The target is a thioredoxin-like fold domain-containing protein from Hyphomicrobium: MRRLLVGFFFALLMSLPLGASRADLDITSTPSNVDFELVVVEADGCIYCRLFRRDVLPAYEASKQGKDAPVRFLDVNDIETARLDLKSTVDVVPTFVIVKSQHEVGRISGYMGPENFFHSIKYLIASAP

The starting design is an 86-residue minibinder: DEELSPEEEAFVKLYLMFLDYYKSGDYEEFILSNEEFRKYFTEDELREIVEELNAIPEGEPDNSGLQKVFEKFHPLFLRRYKEENQ

Predicted complex (target, then binder):
Amino acid sequence: MRRLLVGFFFALLMSLPLGASRADLDITSTPSNVDFELVVVEADGCIYCRLFRRDVLPAYEASKQGKDAPVRFLDVNDIETARLDLKSTVDVVPTFVIVKSQHEVGRISGYMGPENFFHSIKYLIASAP
Amino acid sequence: DEELSPEEEAFVKLYLMFLDYYKSGDYEEFILSNEEFRKYFTEDELREIVEELNAIPEGEPDNSGLQKVFEKFHPLFLRRYKEENQ
Repeated sequence: MRRLLVGFFFALLMSLPLGASRADLDITSTPSNVDFELVVVEADGCIYCRLFRRDVLPAYEASKQGKDAPVRFLDVNDIETARLDLKSTVDVVPTFVIVKSQHEVGRISGYMGPENFFHSIKYLIASAP
Repeated sequence: DEELSPEEEAFVKLYLMFLDYYKSGDYEEFILSNEEFRKYFTEDELREIVEELNAIPEGEPDNSGLQKVFEKFHPLFLRRYKEENQ
């Protein structure tokens, strides 16, 4: 009874606190810009949304901007449940929203290719308060 | 999740070619003379596309007007694509 109780509590302690590994996550050097996200508002059947995913997304995810503002995809029908503080409605897909702590910093409405996208994203992040 | 169909690839080709010239602001000559645009649109249709593009309000970074013009002509493109590839 005493040996089983000690083994059970020790195993529970080992699985709960060490399994979380929160200290290891905190040791990982994360840039101060982790609070930024790129919310990509999209819809099924959107050709320009698929162009973004094909032509830009791989390069974005590999870039400094992509590491500082990770992509979050959001279906346009799910906006009301997403708990985002948007400055205006979304009128076109794709719409690219830079958010900081769920608050919109700025957006790009529509897709005009890789150069326009990277230029606009760099500007929005640099201009953020 | 889905790859582009052959007709979608052809439409995307027109869009991406246009984007390379859009920055100059002199896209009328490009659209009216380009072989890929002329393959799928009549001269009157190309002039209508140019008129719709010229009517887009100026402003950065709003790209929605450009997409809406191309979306307007997408059904006509699809009809012509099928005719060219019968």

The site includes a helical stretch of the target, from I47 to D55, a loop around V93, and a segment from I108 to N116 that runs through strand, loop and helix. The binder meets it mainly with helices 1 and 5. All structures and outcomes here are computed, so each verdict reflects a prediction rather than a measured affinity. Each mutant is made from the running best, and its change is kept only if predicted binding improves.

The first mutant changes E to T at position 71, in helix 5, where the glutamate rests against target Y48. What this produces is essentially unaltered predicted binding. Threonine only grazes Y48, while binder L16 gains contact with target L51, suggesting that close packing at position 71 is dispensable.

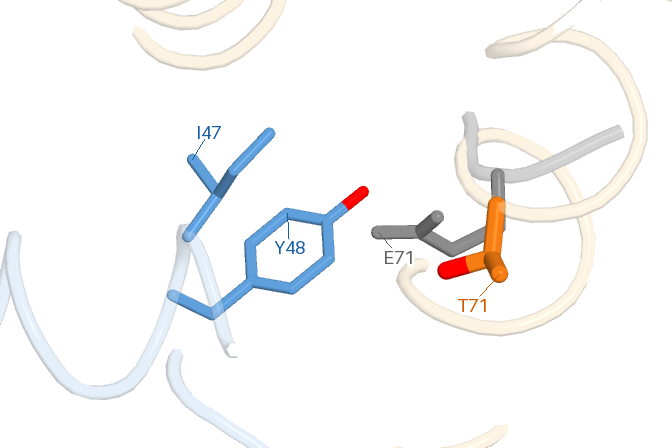
E to T at position 71 near target I47 and Y48, with the old side chain gray, the new one orange and target residues blue. In every panel, a dashed line is a polar contact in that particular model; a bond that most other predictions lack is treated as absent in the text.

N to D at position 63 alters a helix 5 residue that hydrogen-bonds to target N116 and the backbone of S109 and G110, and lies against G110 and M112. In the modelled complex, this mutant binds about as favorably as the running best. Aspartate retains only the M112 contact, so those hydrogen bonds may contribute little overall.

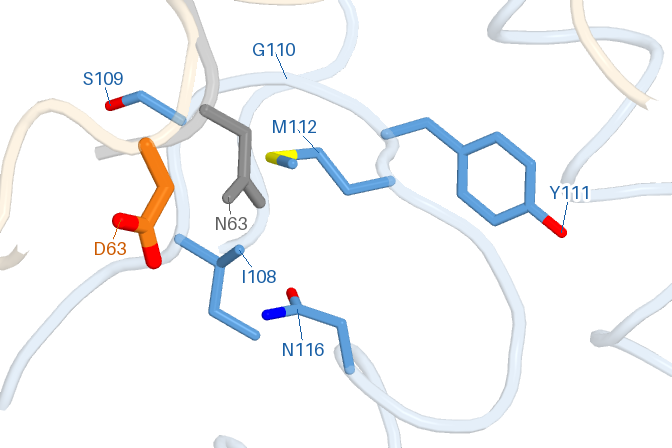
N to D at position 63, with target S109, G110, M112 and N116.

E to Y at position 9, in helix 1, replaces the salt-bridge partner of target R54. With this change, the binder is expected to bind worse. Tyrosine finds no lasting contact, and the lost charge pair is the likely cost.

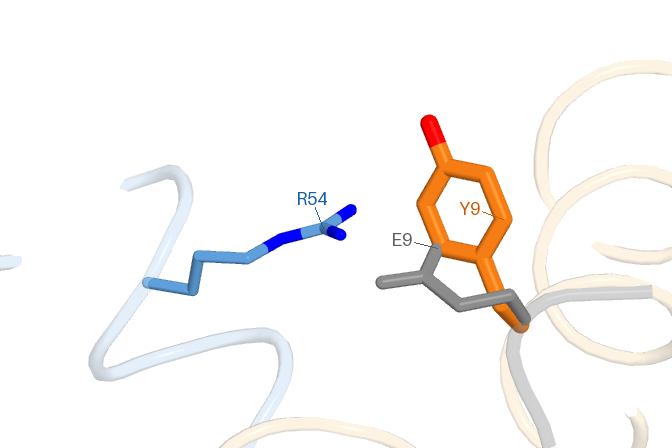
E to Y at position 9, with target R54.

E to Y at position 71 substitutes an aromatic ring for the glutamate lying against target Y48. If it is introduced, binding is predicted to weaken. Tyrosine still meets Y48 and adds a hydrogen bond to the backbone of target I47, so the contacts do not explain the decline.

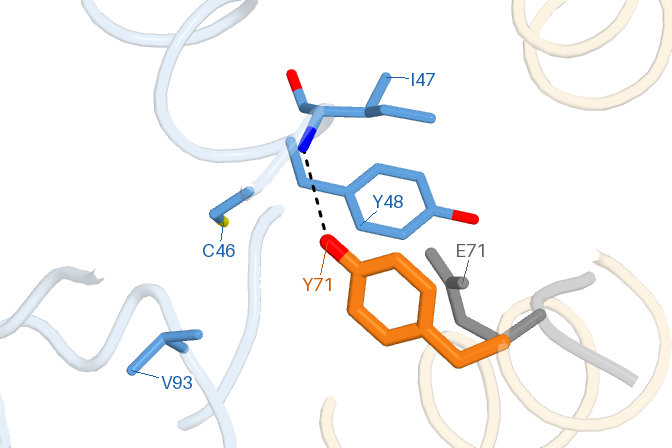
E to Y at position 71, with target I47 and Y48.

E to M at position 8 replaces a helix 1 glutamate that touches target I47 and forms a salt bridge with R50. The model estimates that this greatly diminishes binding. The mutant cannot be placed reliably on the target, so its contacts are unknown; a hydrophobic side chain may be a poor neighbor for the charged R50.

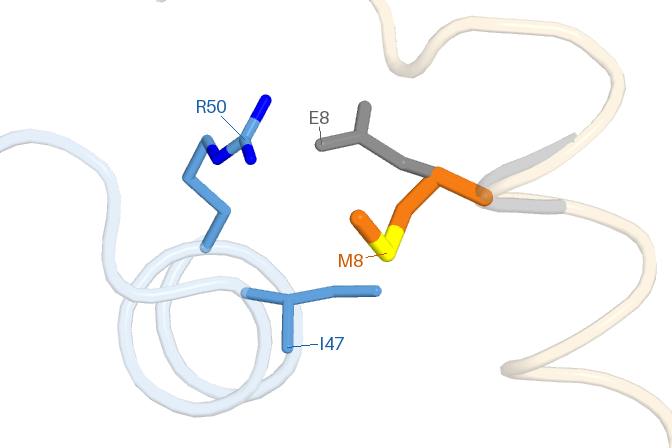
E to M at position 8, overlaid on the earlier design's pose, with target I47 and R50.

L to Y at position 16 enlarges a helix 1 residue that only brushes target R54 and D55. What this produces is tighter predicted binding, and the mutant becomes the running best. Tyrosine lies against target D55 and Y111 and hydrogen-bonds to both. Its ring probably spans a gap that leucine cannot, delivering a hydroxyl to polar partners.

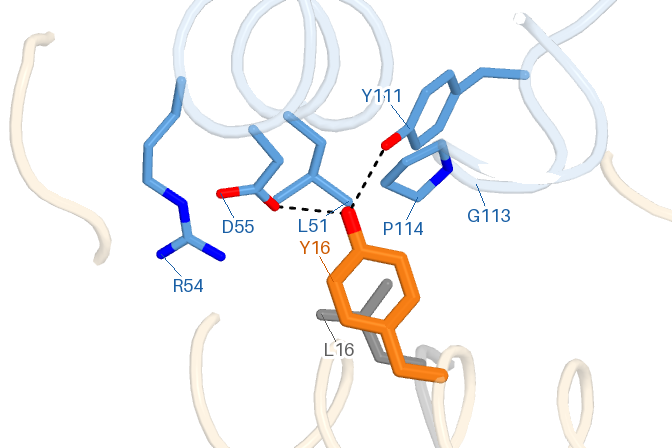
L to Y at position 16, with target R54, D55 and Y111.

F to M at position 70, in helix 5, exchanges a ring that scarcely reaches target Y48 for a flexible chain. In the modelled complex, this mutant binds far less favorably than the running best. Methionine contacts target Y48 and M112, and binder F11 and Y15 gain packing. However, binder E9, Y15 and Y16 lose their polar links to target R54, Y111 and D55, respectively. The phenylalanine may therefore help hold helix 1 in position.

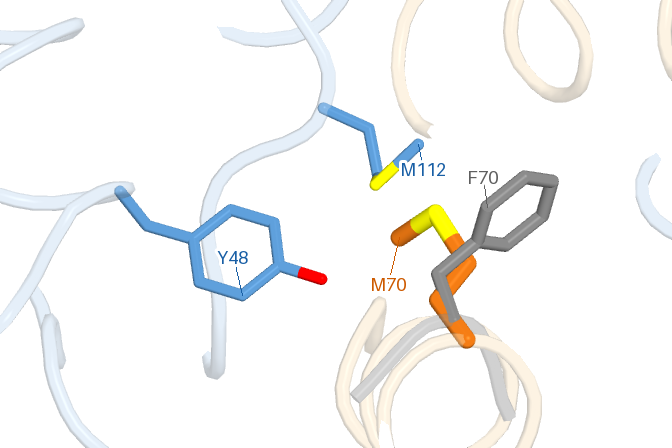
F to M at position 70, with target Y48 and M112.

E to Q at position 8 neutralizes the glutamate that touches target I47 and pairs with R50. With this change, the binder is expected to bind about equally well. Glutamine keeps the I47 contact without the salt bridge, while the backbone of binder E2 gains a hydrogen bond to target R50. Set beside the methionine result, this suggests that polarity matters more here than charge.

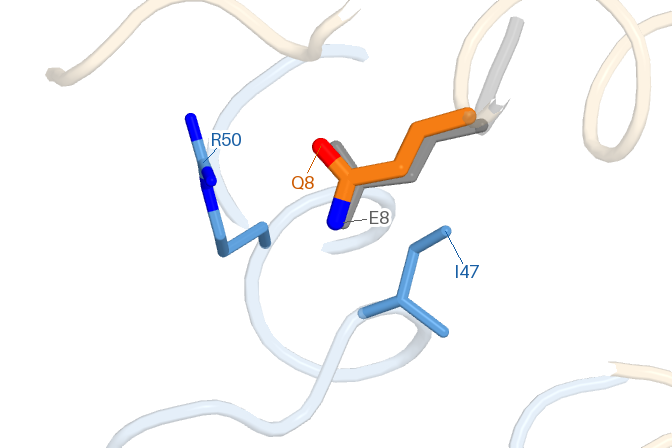
E to Q at position 8, with target I47 and R50.

Y to D at position 16 puts a short acid in place of the tyrosine bonded to target D55 and Y111. If it is introduced, binding is predicted to weaken sharply. Aspartate holds no stable contact. Binder F11 and Y15 gain packing, but the E9 salt bridge, the Y15 hydrogen bond and the contact of binder V12 with target I47 disappear. Aspartate is probably too short, and target D55 may repel it.

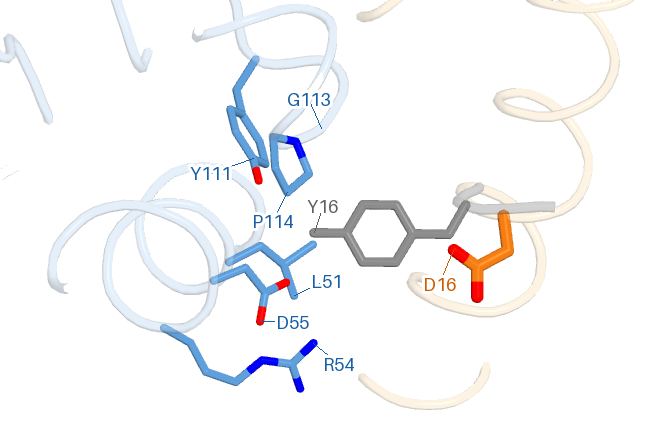
Y to D at position 16, with target R54, D55 and Y111.

E to G at position 7 removes a helix 1 side chain that has no persistent contact with the target. The model estimates that this boosts binding, and the change joins Y16 in the running best. Glycine makes no lasting contact either, so the interface offers no direct explanation.

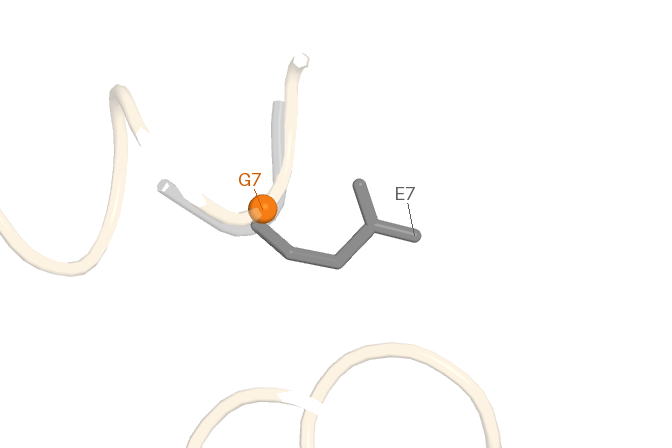
E to G at position 7, with no target residue near enough to draw.

Q to Y at position 67 alters a helix 5 residue that rests on target Y48 and hydrogen-bonds to the backbone of V93 and Y111. What this produces is much weaker predicted binding. Tyrosine keeps the V93 bond and packs more widely, but loses the Y111 bond. Nearby, binder D62 and H74 gain contacts while N63 and S64 lose some. The ring apparently cannot replace an amide that bridges two stretches of target backbone.

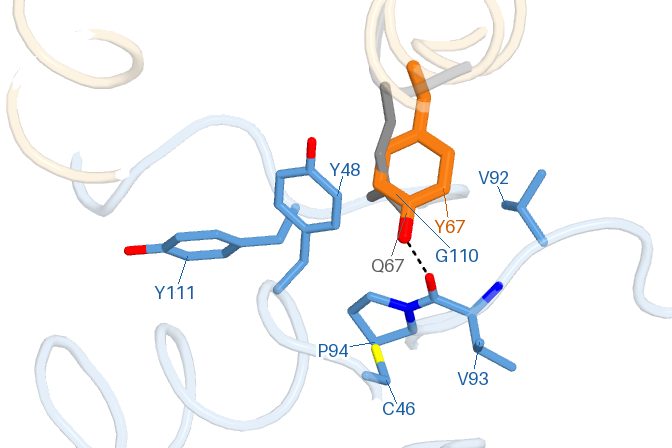
Q to Y at position 67, with target Y48, V93 and Y111.

L to F at position 4 enlarges a loop residue lying against target I47 and R50. In the modelled complex, this mutant binds about as favorably as the running best. Phenylalanine additionally reaches target L51 and R54, and binder E3, Y16 and H74 gain contacts. Leucine seems already to supply the packing that is useful here.

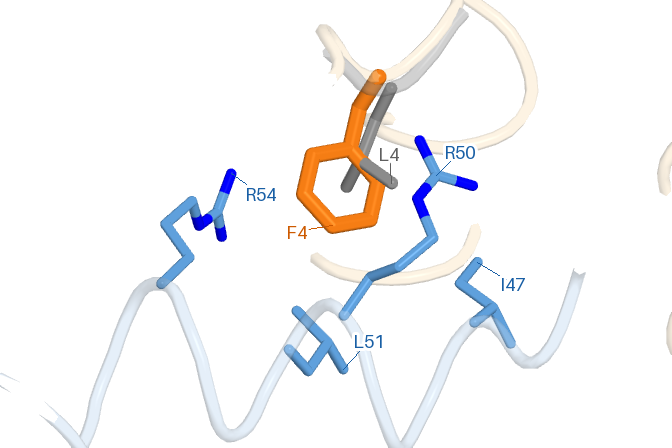
L to F at position 4, with target I47, R50, L51 and R54.

Q to E at position 67 places an acid of similar shape where glutamine meets target Y48 and the backbone of V93 and Y111. With this change, the binder is expected to bind worse. Glutamate keeps the Y48 and Y111 contacts but loses the V93 bond, plausibly because its carboxylate cannot donate a hydrogen bond. Each replacement for this glutamine thus breaks one side of the bridge.

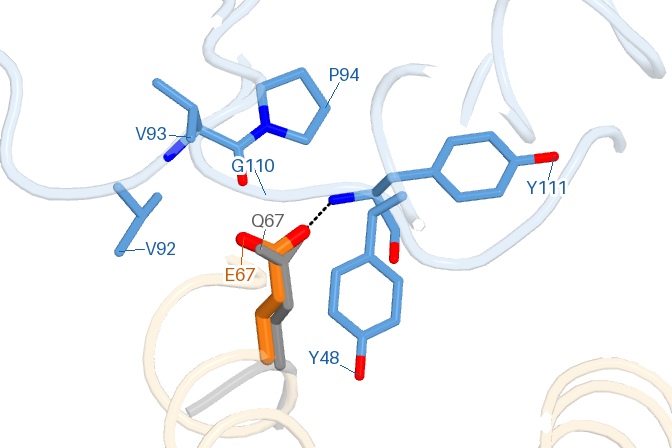
Q to E at position 67, with target Y48, V93 and Y111.

N to E at position 63 lengthens and charges the residue that contacts target S109, G110, M112 and N116. If it is introduced, binding is predicted to stay about the same. Glutamate merely skims S109, binder Y22 loses target M112, and binder H74 gains target I47. As with aspartate, the asparagine's hydrogen bonds appear expendable.

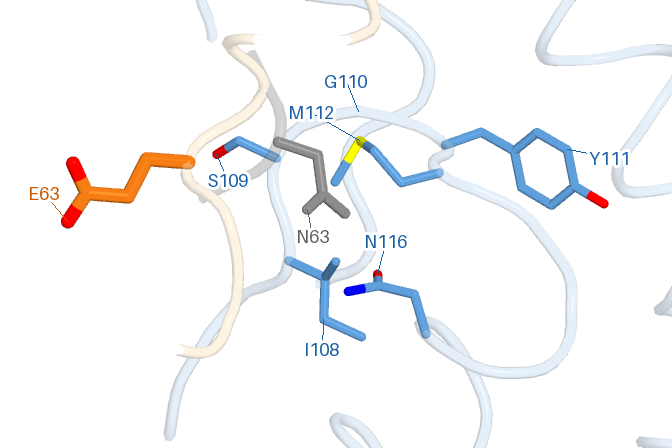
N to E at position 63, with target S109, G110, M112 and N116.

K to R at position 23, in helix 1, exchanges the salt-bridge partner of target E115. The model estimates that this leaves binding essentially unchanged. Arginine preserves the bridge, so either positive side chain seems to serve.

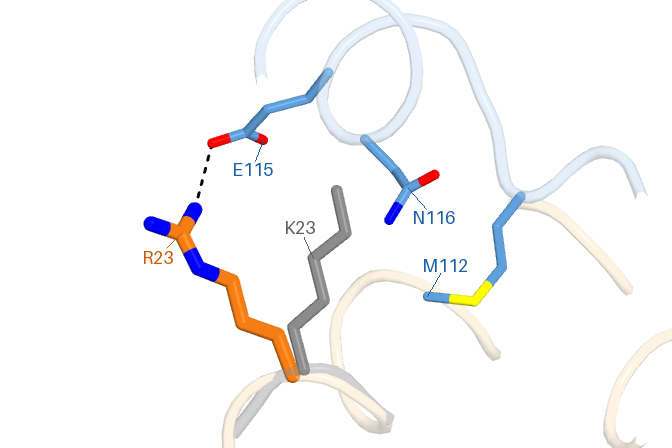
K to R at position 23, with target E115.

L to V at position 66 shortens a helix 5 side chain that sits against target M112. What this produces is tighter predicted binding, and the change is kept. Valine touches the same methionine. It may fit more comfortably, but the contacts alone do not account for the gain.

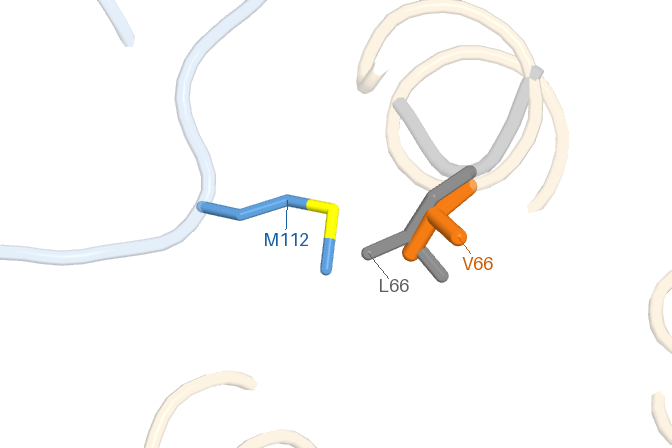
L to V at position 66, with target M112.

The best design combines L to Y at position 16, E to G at position 7 and L to V at position 66. Its interface is modelled with confidence, and it is predicted to bind far better than the start.

Its sequence is: DEELSPGEEAFVKLYYMFLDYYKSGDYEEFILSNEEFRKYFTEDELREIVEELNAIPEGEPDNSGVQKVFEKFHPLFLRRYKEENQ

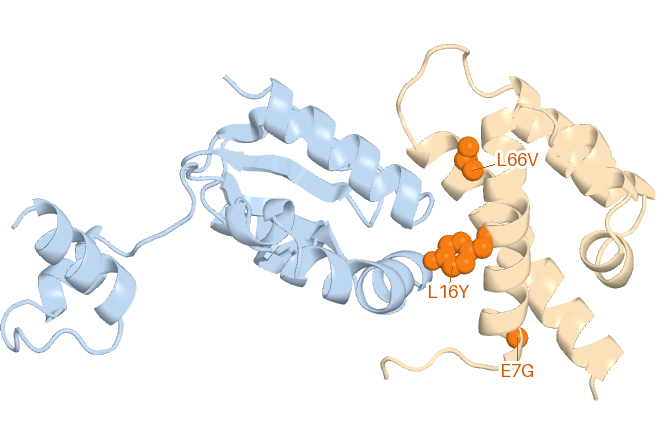
The final complex, with the target pale blue, the binder pale orange and the side chains that differ from the start as orange spheres.

Against this target, the predictions favor tyrosine at binder position 16, reaching target D55 and Y111, and glutamine at 67, bridging the target backbone at V93 and Y111. They also favor glutamate at 9 opposite target R54, glutamate or glutamine at 8 beside target R50, and phenylalanine at 70, probably as structural support. Valine at 66 and glycine at 7 are preferred for less evident reasons. Binder V12, Y15, L19, Y22 and S64 also line the modelled interface, though their roles are untested, while positions 4, 23 and 63 tolerate the changes tried.

The predictions disfavor aspartate at binder position 16, methionine at 8 or 70, glutamate at 67, and tyrosine at 9, 67 or 71. More broadly, they favor preserving well-placed polar links over adding packing at their expense.